A protein surface rich in arginine, lysine and glutamate poses an awkward chemical problem. These long, flexible side chains are well solvated, and a binder that covers them has to make up for the water it displaces. The site considered here, on the flagellar transcriptional regulator FlhC from Gammaproteobacteria, mixed such residues with nonpolar ones across helices and loops. The binder was a nanobody (VHH).

Target sequence: MIKRLKQYELTVQLIQRQARIAVIIRETAVPKDLIKAAYKELLGRPGNPGPIKESIRGLTHNVKRYKEATLFAKLFRSIETENIQGGIDNVIQAFDFFKMSLPDSSLDFTTAWLVARDLRNKQLRLITCHQCCSPVLIIVGSEKSLERCCVCRTAVKTEP

Starting nanobody: EVQLVESGGGVVQPGRSLRLSCAASGFTISNSLMHWVRQAPGKGLEWIGYISTGGFTRYNPSLKSLVTISRDDSTNTLYLQMNSLRAEDTAIYYCAKDRVDGFPSYENLDFDYWGKGTLVTVSS

All structures were computed, and the effects on binding were estimated from them without any experimental test. Residues are numbered sequentially along each chain, not by an antibody scheme.

At the start, the nanobody's CDR2 loop lay against target residues Arg26 to Ala29 and the helix bearing Lys3, Lys6 and Gln7. CDR3 reached the target's Arg26, Arg117 and a patch around Ile25, while CDR1 touched Arg26 and Arg120. Each trial edited the best design so far, called the incumbent, and was compared with it.

## Trial 1: Phe56Asn

Phe56Asn, in CDR2, greatly reduced predicted binding. The phenylalanine had rested against the target's Lys3, Lys6, Gln7 and Thr28, whereas the asparagine variant could not be placed reliably. Polar residues still offer nonpolar surface, such as the methylene groups of lysine, and a broad ring probably covered this better than a small amide could.

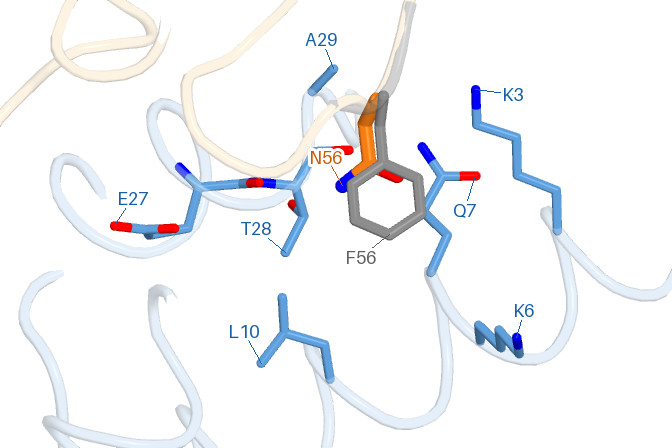
Phe56Asn laid onto the incumbent's pose, with the old side chain gray, the new one orange and target residues, including Lys3, Lys6, Gln7 and Thr28, blue. Throughout, dashed lines are the polar contacts of just the one model drawn; some don't hold up in repeat predictions, and the text doesn't count them.

## Trial 2: Phe56Tyr and Gly102Asp

With Phe56Tyr in CDR2 and Gly102Asp in CDR3, the modelled interaction became much weaker. The first edit added a hydroxyl to the ring, and the second put a charged side chain on a glycine whose backbone had hydrogen-bonded to target Arg26. No dependable pose emerged, and this trial alone could not divide the blame.

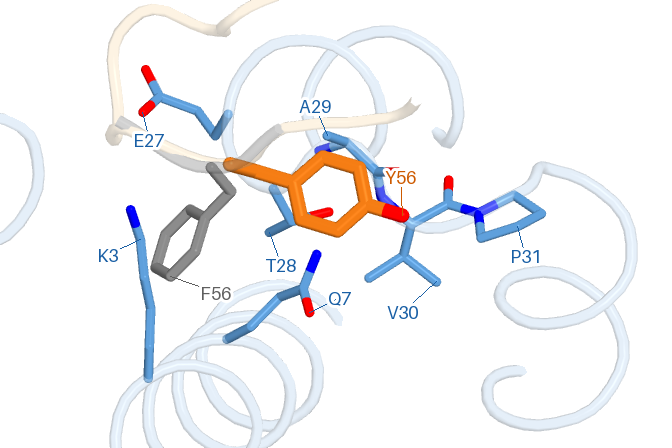
Phe56Tyr overlaid on the incumbent's pose, near target Lys3, Gln7 and Thr28.

## Trial 3: Arg99Asp

Predicted affinity decreased with the CDR3 edit Arg99Asp. The backbone of Arg99 had formed a hydrogen bond with target Arg26, which Asp99 only grazed. The binder also lost the bond from Val100 to target Arg117 and the contact of Phe103 with target Pro51. An acid near a target arginine might seem attractive, but these scattered losses suggested that the loop had shifted.

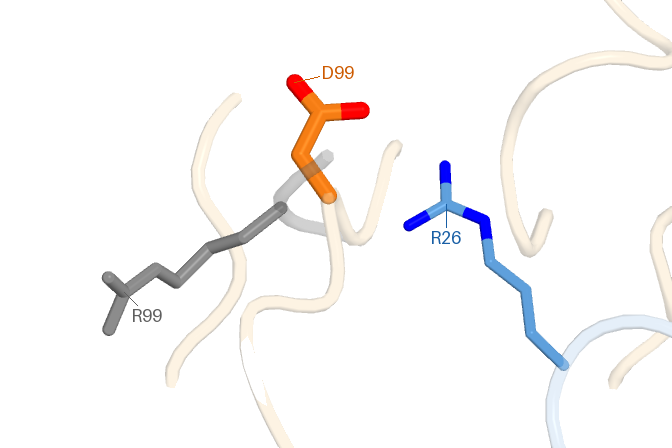
Arg99Asp beside target Arg26.

## Trial 4: Ser52Phe and Gly54Ala

Ser52Phe and Gly54Ala together made the nanobody far less likely to bind, by the model. Both original CDR2 residues had hydrogen-bonded to the backbone of target Glu27, and Ser52 had also touched target Ala29. The variant had no trustworthy placement. Such a close approach to the target's main chain may have left little room for added bulk, though neither edit was isolated.

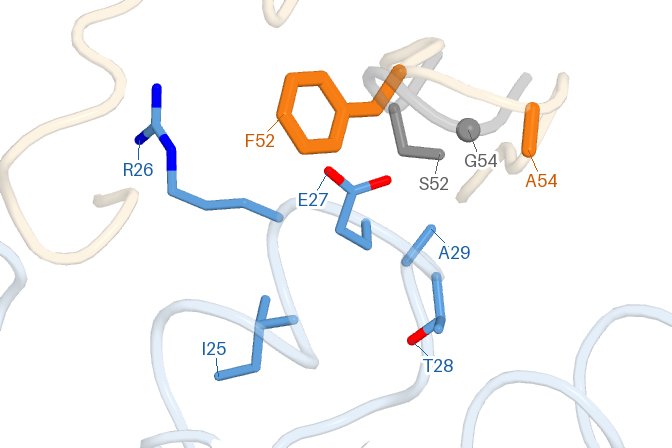
Ser52Phe and Gly54Ala superimposed on the incumbent's pose, along target Ile25 to Ala29.

## Trial 5: Leu33Glu and Pro104Tyr

The pairing of Leu33Glu in CDR1 with Pro104Tyr in CDR3 was expected to hurt binding severely. Leu33 had leaned on target Arg26 and Pro104 on target Ile25. Glutamate could in principle pair with the arginine, but the model gave no credible complex to support that. Disturbing either packing contact, or losing proline's rigidity, could have been responsible.

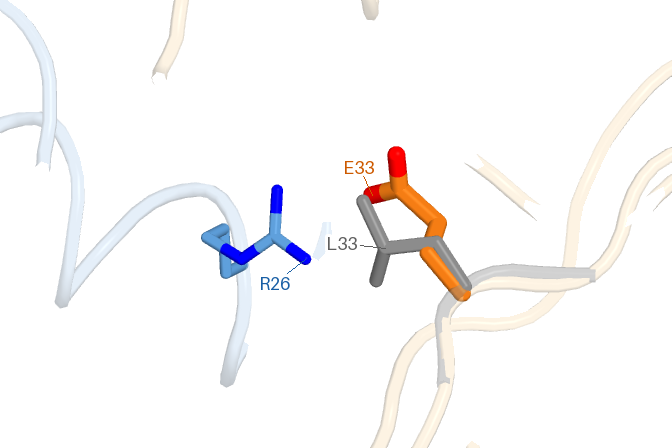
Leu33Glu placed on the incumbent's pose, next to target Arg26.

## Trial 6: Phe56Ile and Gly102Ile

Phe56Ile combined with Gly102Ile sharply lowered predicted affinity. Isoleucine kept position 56 nonpolar but replaced the flat ring against the target's first helix with a branched shape. At position 102 it added bulk where the backbone had bonded to target Arg26. Either change might have spoiled the fit, and the pose was too uncertain to say which.

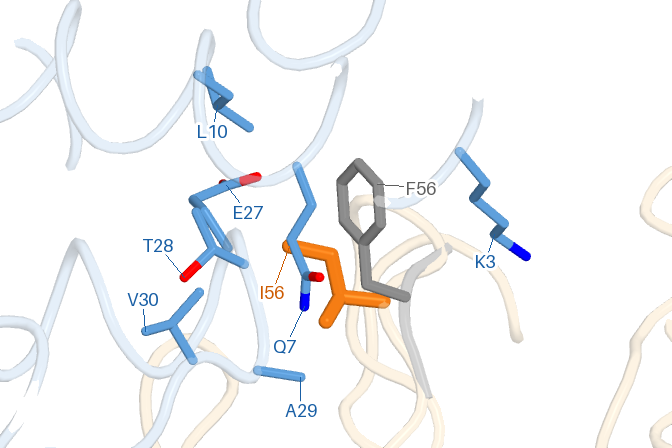
Phe56Ile overlaid on the incumbent's pose, among target Lys3, Gln7, Leu10 and Thr28.

## Trial 7: Gly102Asp

On its own, Gly102Asp left the modelled interaction far weaker. The glycine's backbone bond to target Arg26 gave way to a complex with no reliable geometry. This edit was therefore enough to produce a loss like that in trial 2. Glycine takes little space and allows backbone angles that other residues disfavor, and CDR3 may have depended on either property.

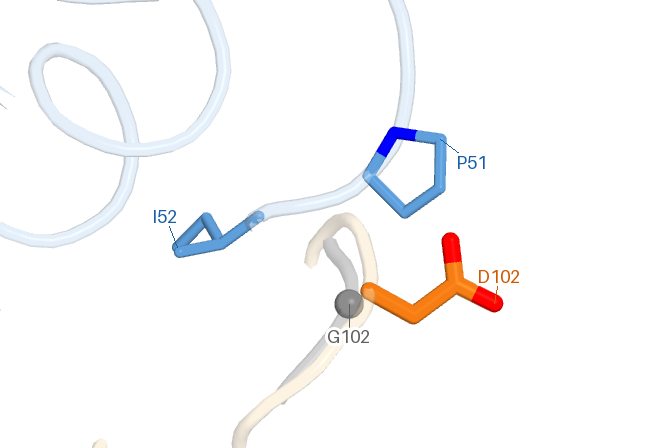
Gly102Asp with target Pro51 and Ile52.

## Trial 8: Val100Pro and Gly102Asp

When Val100Pro accompanied Gly102Asp, predicted binding was again greatly reduced. The backbone of Val100 had hydrogen-bonded to target Arg26 and Arg117, and the variant found no convincing position. Proline, which restricts the backbone, did not rescue the aspartate, but its own effect could not be read against so damaging a partner.

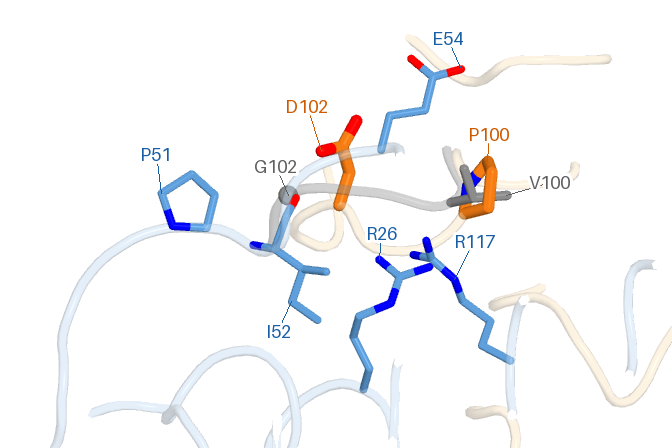
Val100Pro and Gly102Asp laid onto the incumbent's pose, with target Arg26, Pro51, Ile52 and Arg117.

## Trial 9: Thr53Gln

Thr53Gln, in CDR2, improved predicted binding. Threonine had hydrogen-bonded to target Glu27 and to the backbone of target Arg26. Glutamine kept the main-chain pairing with Arg26 and a bond to Glu27, while also bonding to the Arg26 side chain and packing against Glu27. Its longer reach plausibly outweighed the loss of a contact between binder Arg58 and target Pro31. This variant became the incumbent.

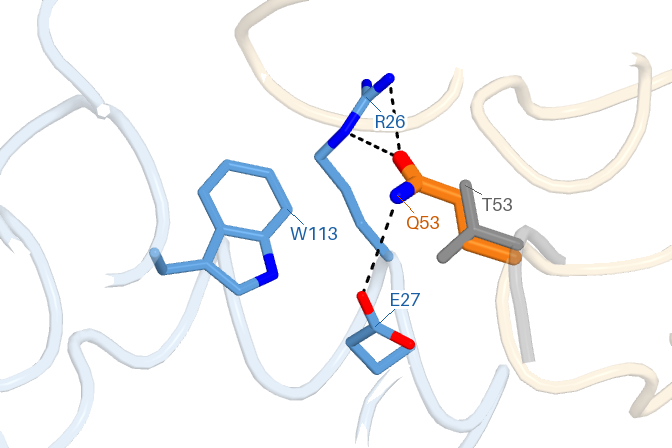
Thr53Gln with target Arg26, Glu27 and Trp113.

## Trial 10: Tyr50Val

Made on the new Gln53 incumbent, Tyr50Val caused a large decrease in predicted affinity. This CDR2 tyrosine had lain against Ala29 in a target loop, and without it the model could not settle on a pose. Valine was probably too short to reach the alanine, although one lost contact hardly explained the size of the drop.

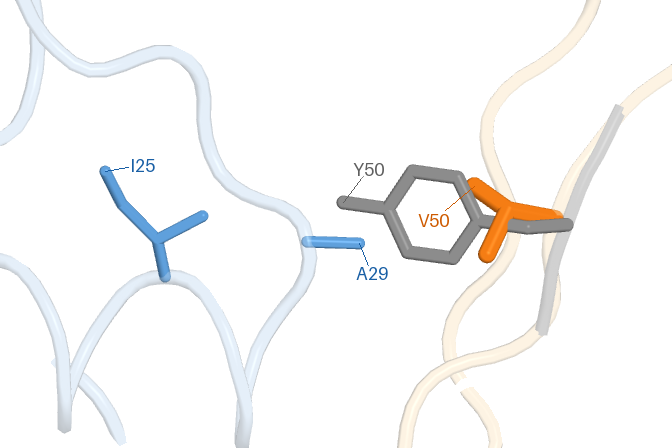
Tyr50Val superimposed on the incumbent's pose, near target Ile25 and Ala29.

## Trial 11: Ser52Phe and Phe56Gln

By the model, a variant carrying Ser52Phe and Phe56Gln was much less likely to bind. It gave up both the small hydroxyl side chain beside target Glu27 and the ring against target Lys3, Lys6, Gln7 and Thr28. Its new contacts could not be assigned reliably. Crowding at one position and lost packing at the other were both plausible causes.

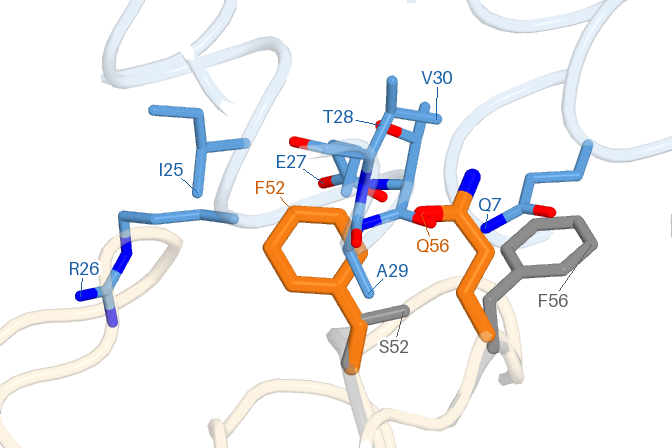
Ser52Phe and Phe56Gln placed on the incumbent's pose, with target Gln7 and Ile25 to Val30.

## Trial 12: Phe56Tyr

Phe56Tyr alone weakened the modelled interaction greatly. Only a hydroxyl had been added, yet the packing against target Lys3, Lys6, Gln7 and Thr28 was replaced by an uncertain pose. The ring's tip may have had no room or bonding partner for that group. Together with the asparagine result, this suggested a need for both the shape and the nonpolar character of phenylalanine.

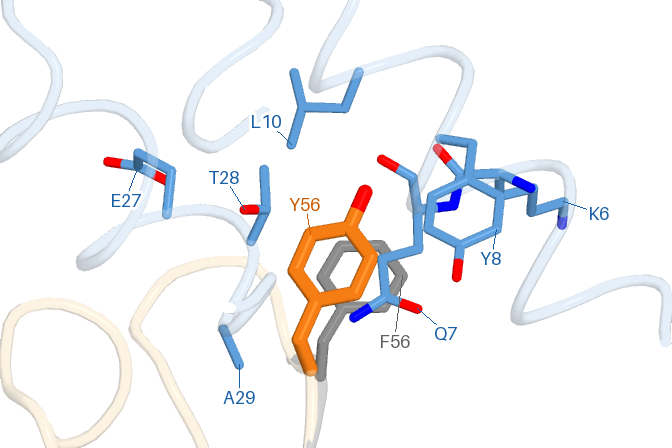
Phe56Tyr overlaid on the incumbent's pose, beside target Lys6, Gln7, Leu10 and Thr28.

## Trial 13: Ser52Thr

Predicted binding fell steeply with Ser52Thr. Threonine preserved serine's bond to the backbone of target Glu27 and its contact with Ala29, and added packing against target Arg26 and Glu27. Its neighbors suffered, however: Gln53 lost a hydrogen bond to target Arg26, and Gly54 lost its main-chain bond to Glu27. The extra methyl group apparently nudged the loop out of alignment, so that more contact at one residue meant a poorer fit overall.

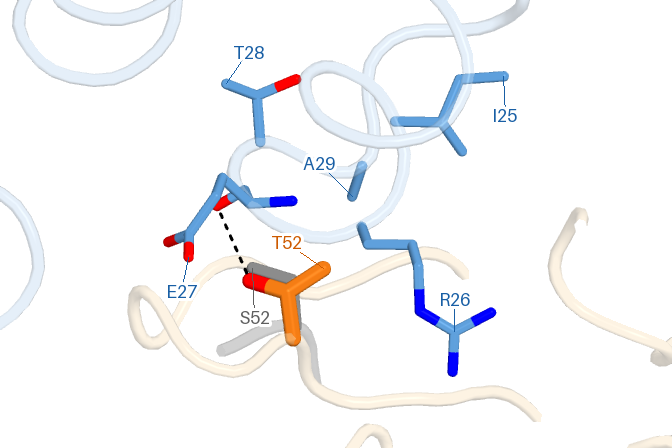
Ser52Thr against target Ile25 to Ala29.

## Trial 14: Ser52Lys and Asp101His

Ser52Lys with the CDR3 edit Asp101His was expected to hurt a great deal. Asp101 had sat near target Glu54, so removing its negative charge might have eased a repulsion, but no reliable complex was obtained. A long lysine in place of the serine beside target Glu27 was a likely culprit, given the threonine result, though the histidine's effect remained unknown.

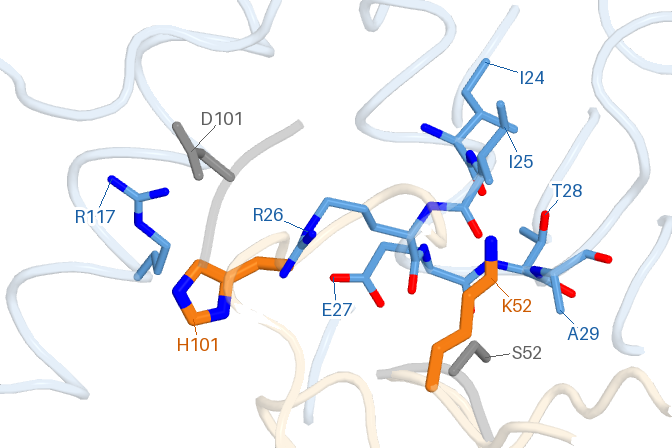
Ser52Lys and Asp101His laid onto the incumbent's pose, with target Ile24 to Ala29 and Arg117.

## Trial 15: Gln53Tyr and Phe103Trp

With Gln53Tyr in CDR2 and Phe103Trp in CDR3, predicted affinity increased. Tyr53 gave up glutamine's hydrogen bond to target Glu27 but kept the bonds to Arg26, and its packing spread from Glu27 to target Arg26 and Trp113. Trp103 covered target Ala22, Ile25 and Lys32, as the incumbent's phenylalanine had, and also reached Gly50 and Pro51.

Nearby, binder Val100 gained packing against target Arg117, and Gly102 exchanged its bond to target Arg26 for a main-chain bond with target Ile52. The larger aromatic side chains probably filled the interface more completely, although neither edit could be credited separately. Both were carried forward in the new incumbent.

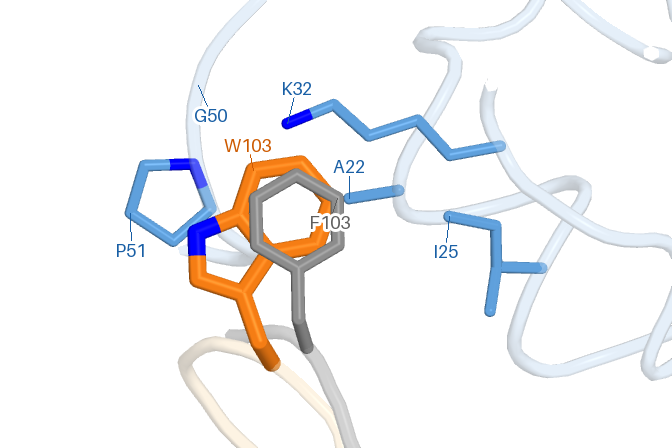
Phe103Trp with target Ala22, Ile25, Lys32, Gly50 and Pro51.

## Trial 16: Tyr53Ser

The modelled interaction got much weaker after Tyr53Ser. Serine retained the main-chain bond to target Arg26 and contact with Glu27, but lost the other bond to Arg26 and the packing against Arg26 and Trp113. A hydroxyl on a short side chain evidently could not stand in for tyrosine's reach and surface, even with Trp103 present.

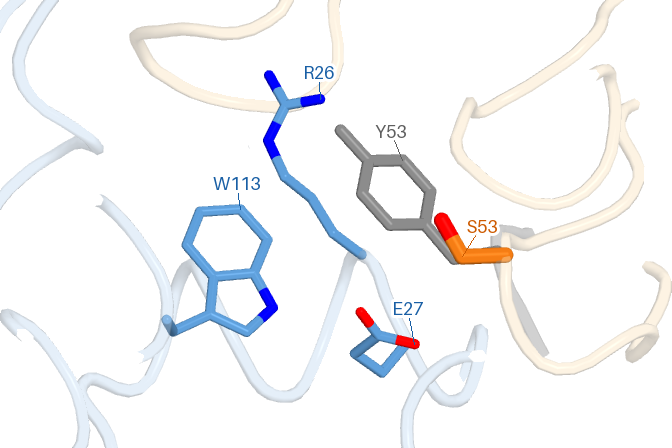
Tyr53Ser with target Arg26, Glu27 and Trp113.

## Trial 17: Tyr53Thr and Gly102Asp

Tyr53Thr plus Gly102Asp strongly reduced predicted binding. Restoring threonine removed the ring that had met target Arg26, Glu27 and Trp113, while aspartate replaced the glycine now bonded to target Ile52. The variant could not be positioned with any assurance. Earlier trials made both edits suspect, but their shares could not be separated.

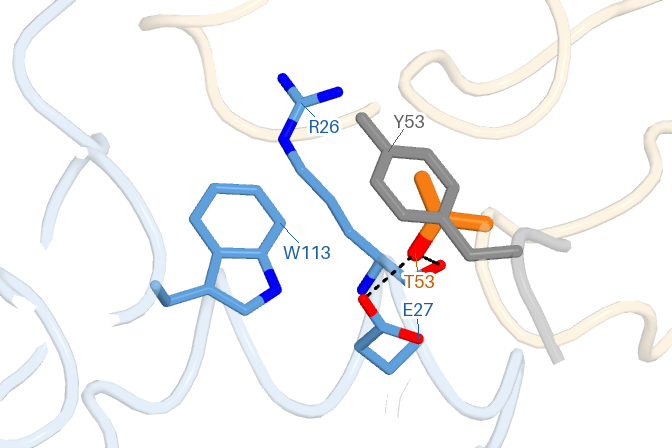
Tyr53Thr with target Arg26, Glu27 and Trp113.

## What the target wanted

The best design overall came from trial 15 and differed from the start by Thr53Tyr and Phe103Trp. Its predicted binding was far better than that of the starting nanobody, and its interface was modelled with confidence.

Final nanobody: EVQLVESGGGVVQPGRSLRLSCAASGFTISNSLMHWVRQAPGKGLEWIGYISYGGFTRYNPSLKSLVTISRDDSTNTLYLQMNSLRAEDTAIYYCAKDRVDGWPSYENLDFDYWGKGTLVTVSS

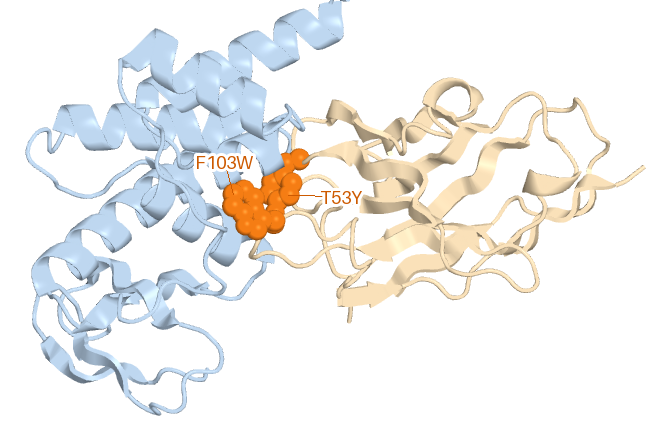
The whole final complex, with the target pale blue, the binder pale orange and the side chains changed by Thr53Tyr and Phe103Trp as orange spheres.

The predictions favored a binder that held its backbone close to target Arg26 and Glu27 and surrounded those hydrogen bonds with aromatic packing. In CDR2, that meant Tyr50 against target Ala29, Phe56 against the helix bearing Lys3, Lys6 and Gln7, and a long, hydrogen-bonding side chain at position 53. The best combination paired Tyr53, reaching target Trp113, with Trp103 over the patch around target Ile25 and Pro51. Small residues mattered too, with serine preferred at binder position 52 and glycine at 102.

The predictions argued against enlarging Ser52, placing aspartate at 99 or 102, shrinking Tyr50 or Tyr53, and replacing Phe56, even with tyrosine. Binder Leu33, Gly54, Val100, Asp101 and Pro104 were changed only in paired edits, so their individual requirements stayed open. Although the site carried many positive charges, no variant that added an acid improved predicted binding, and the gains accompanied fuller packing around a preserved CDR2 backbone pairing.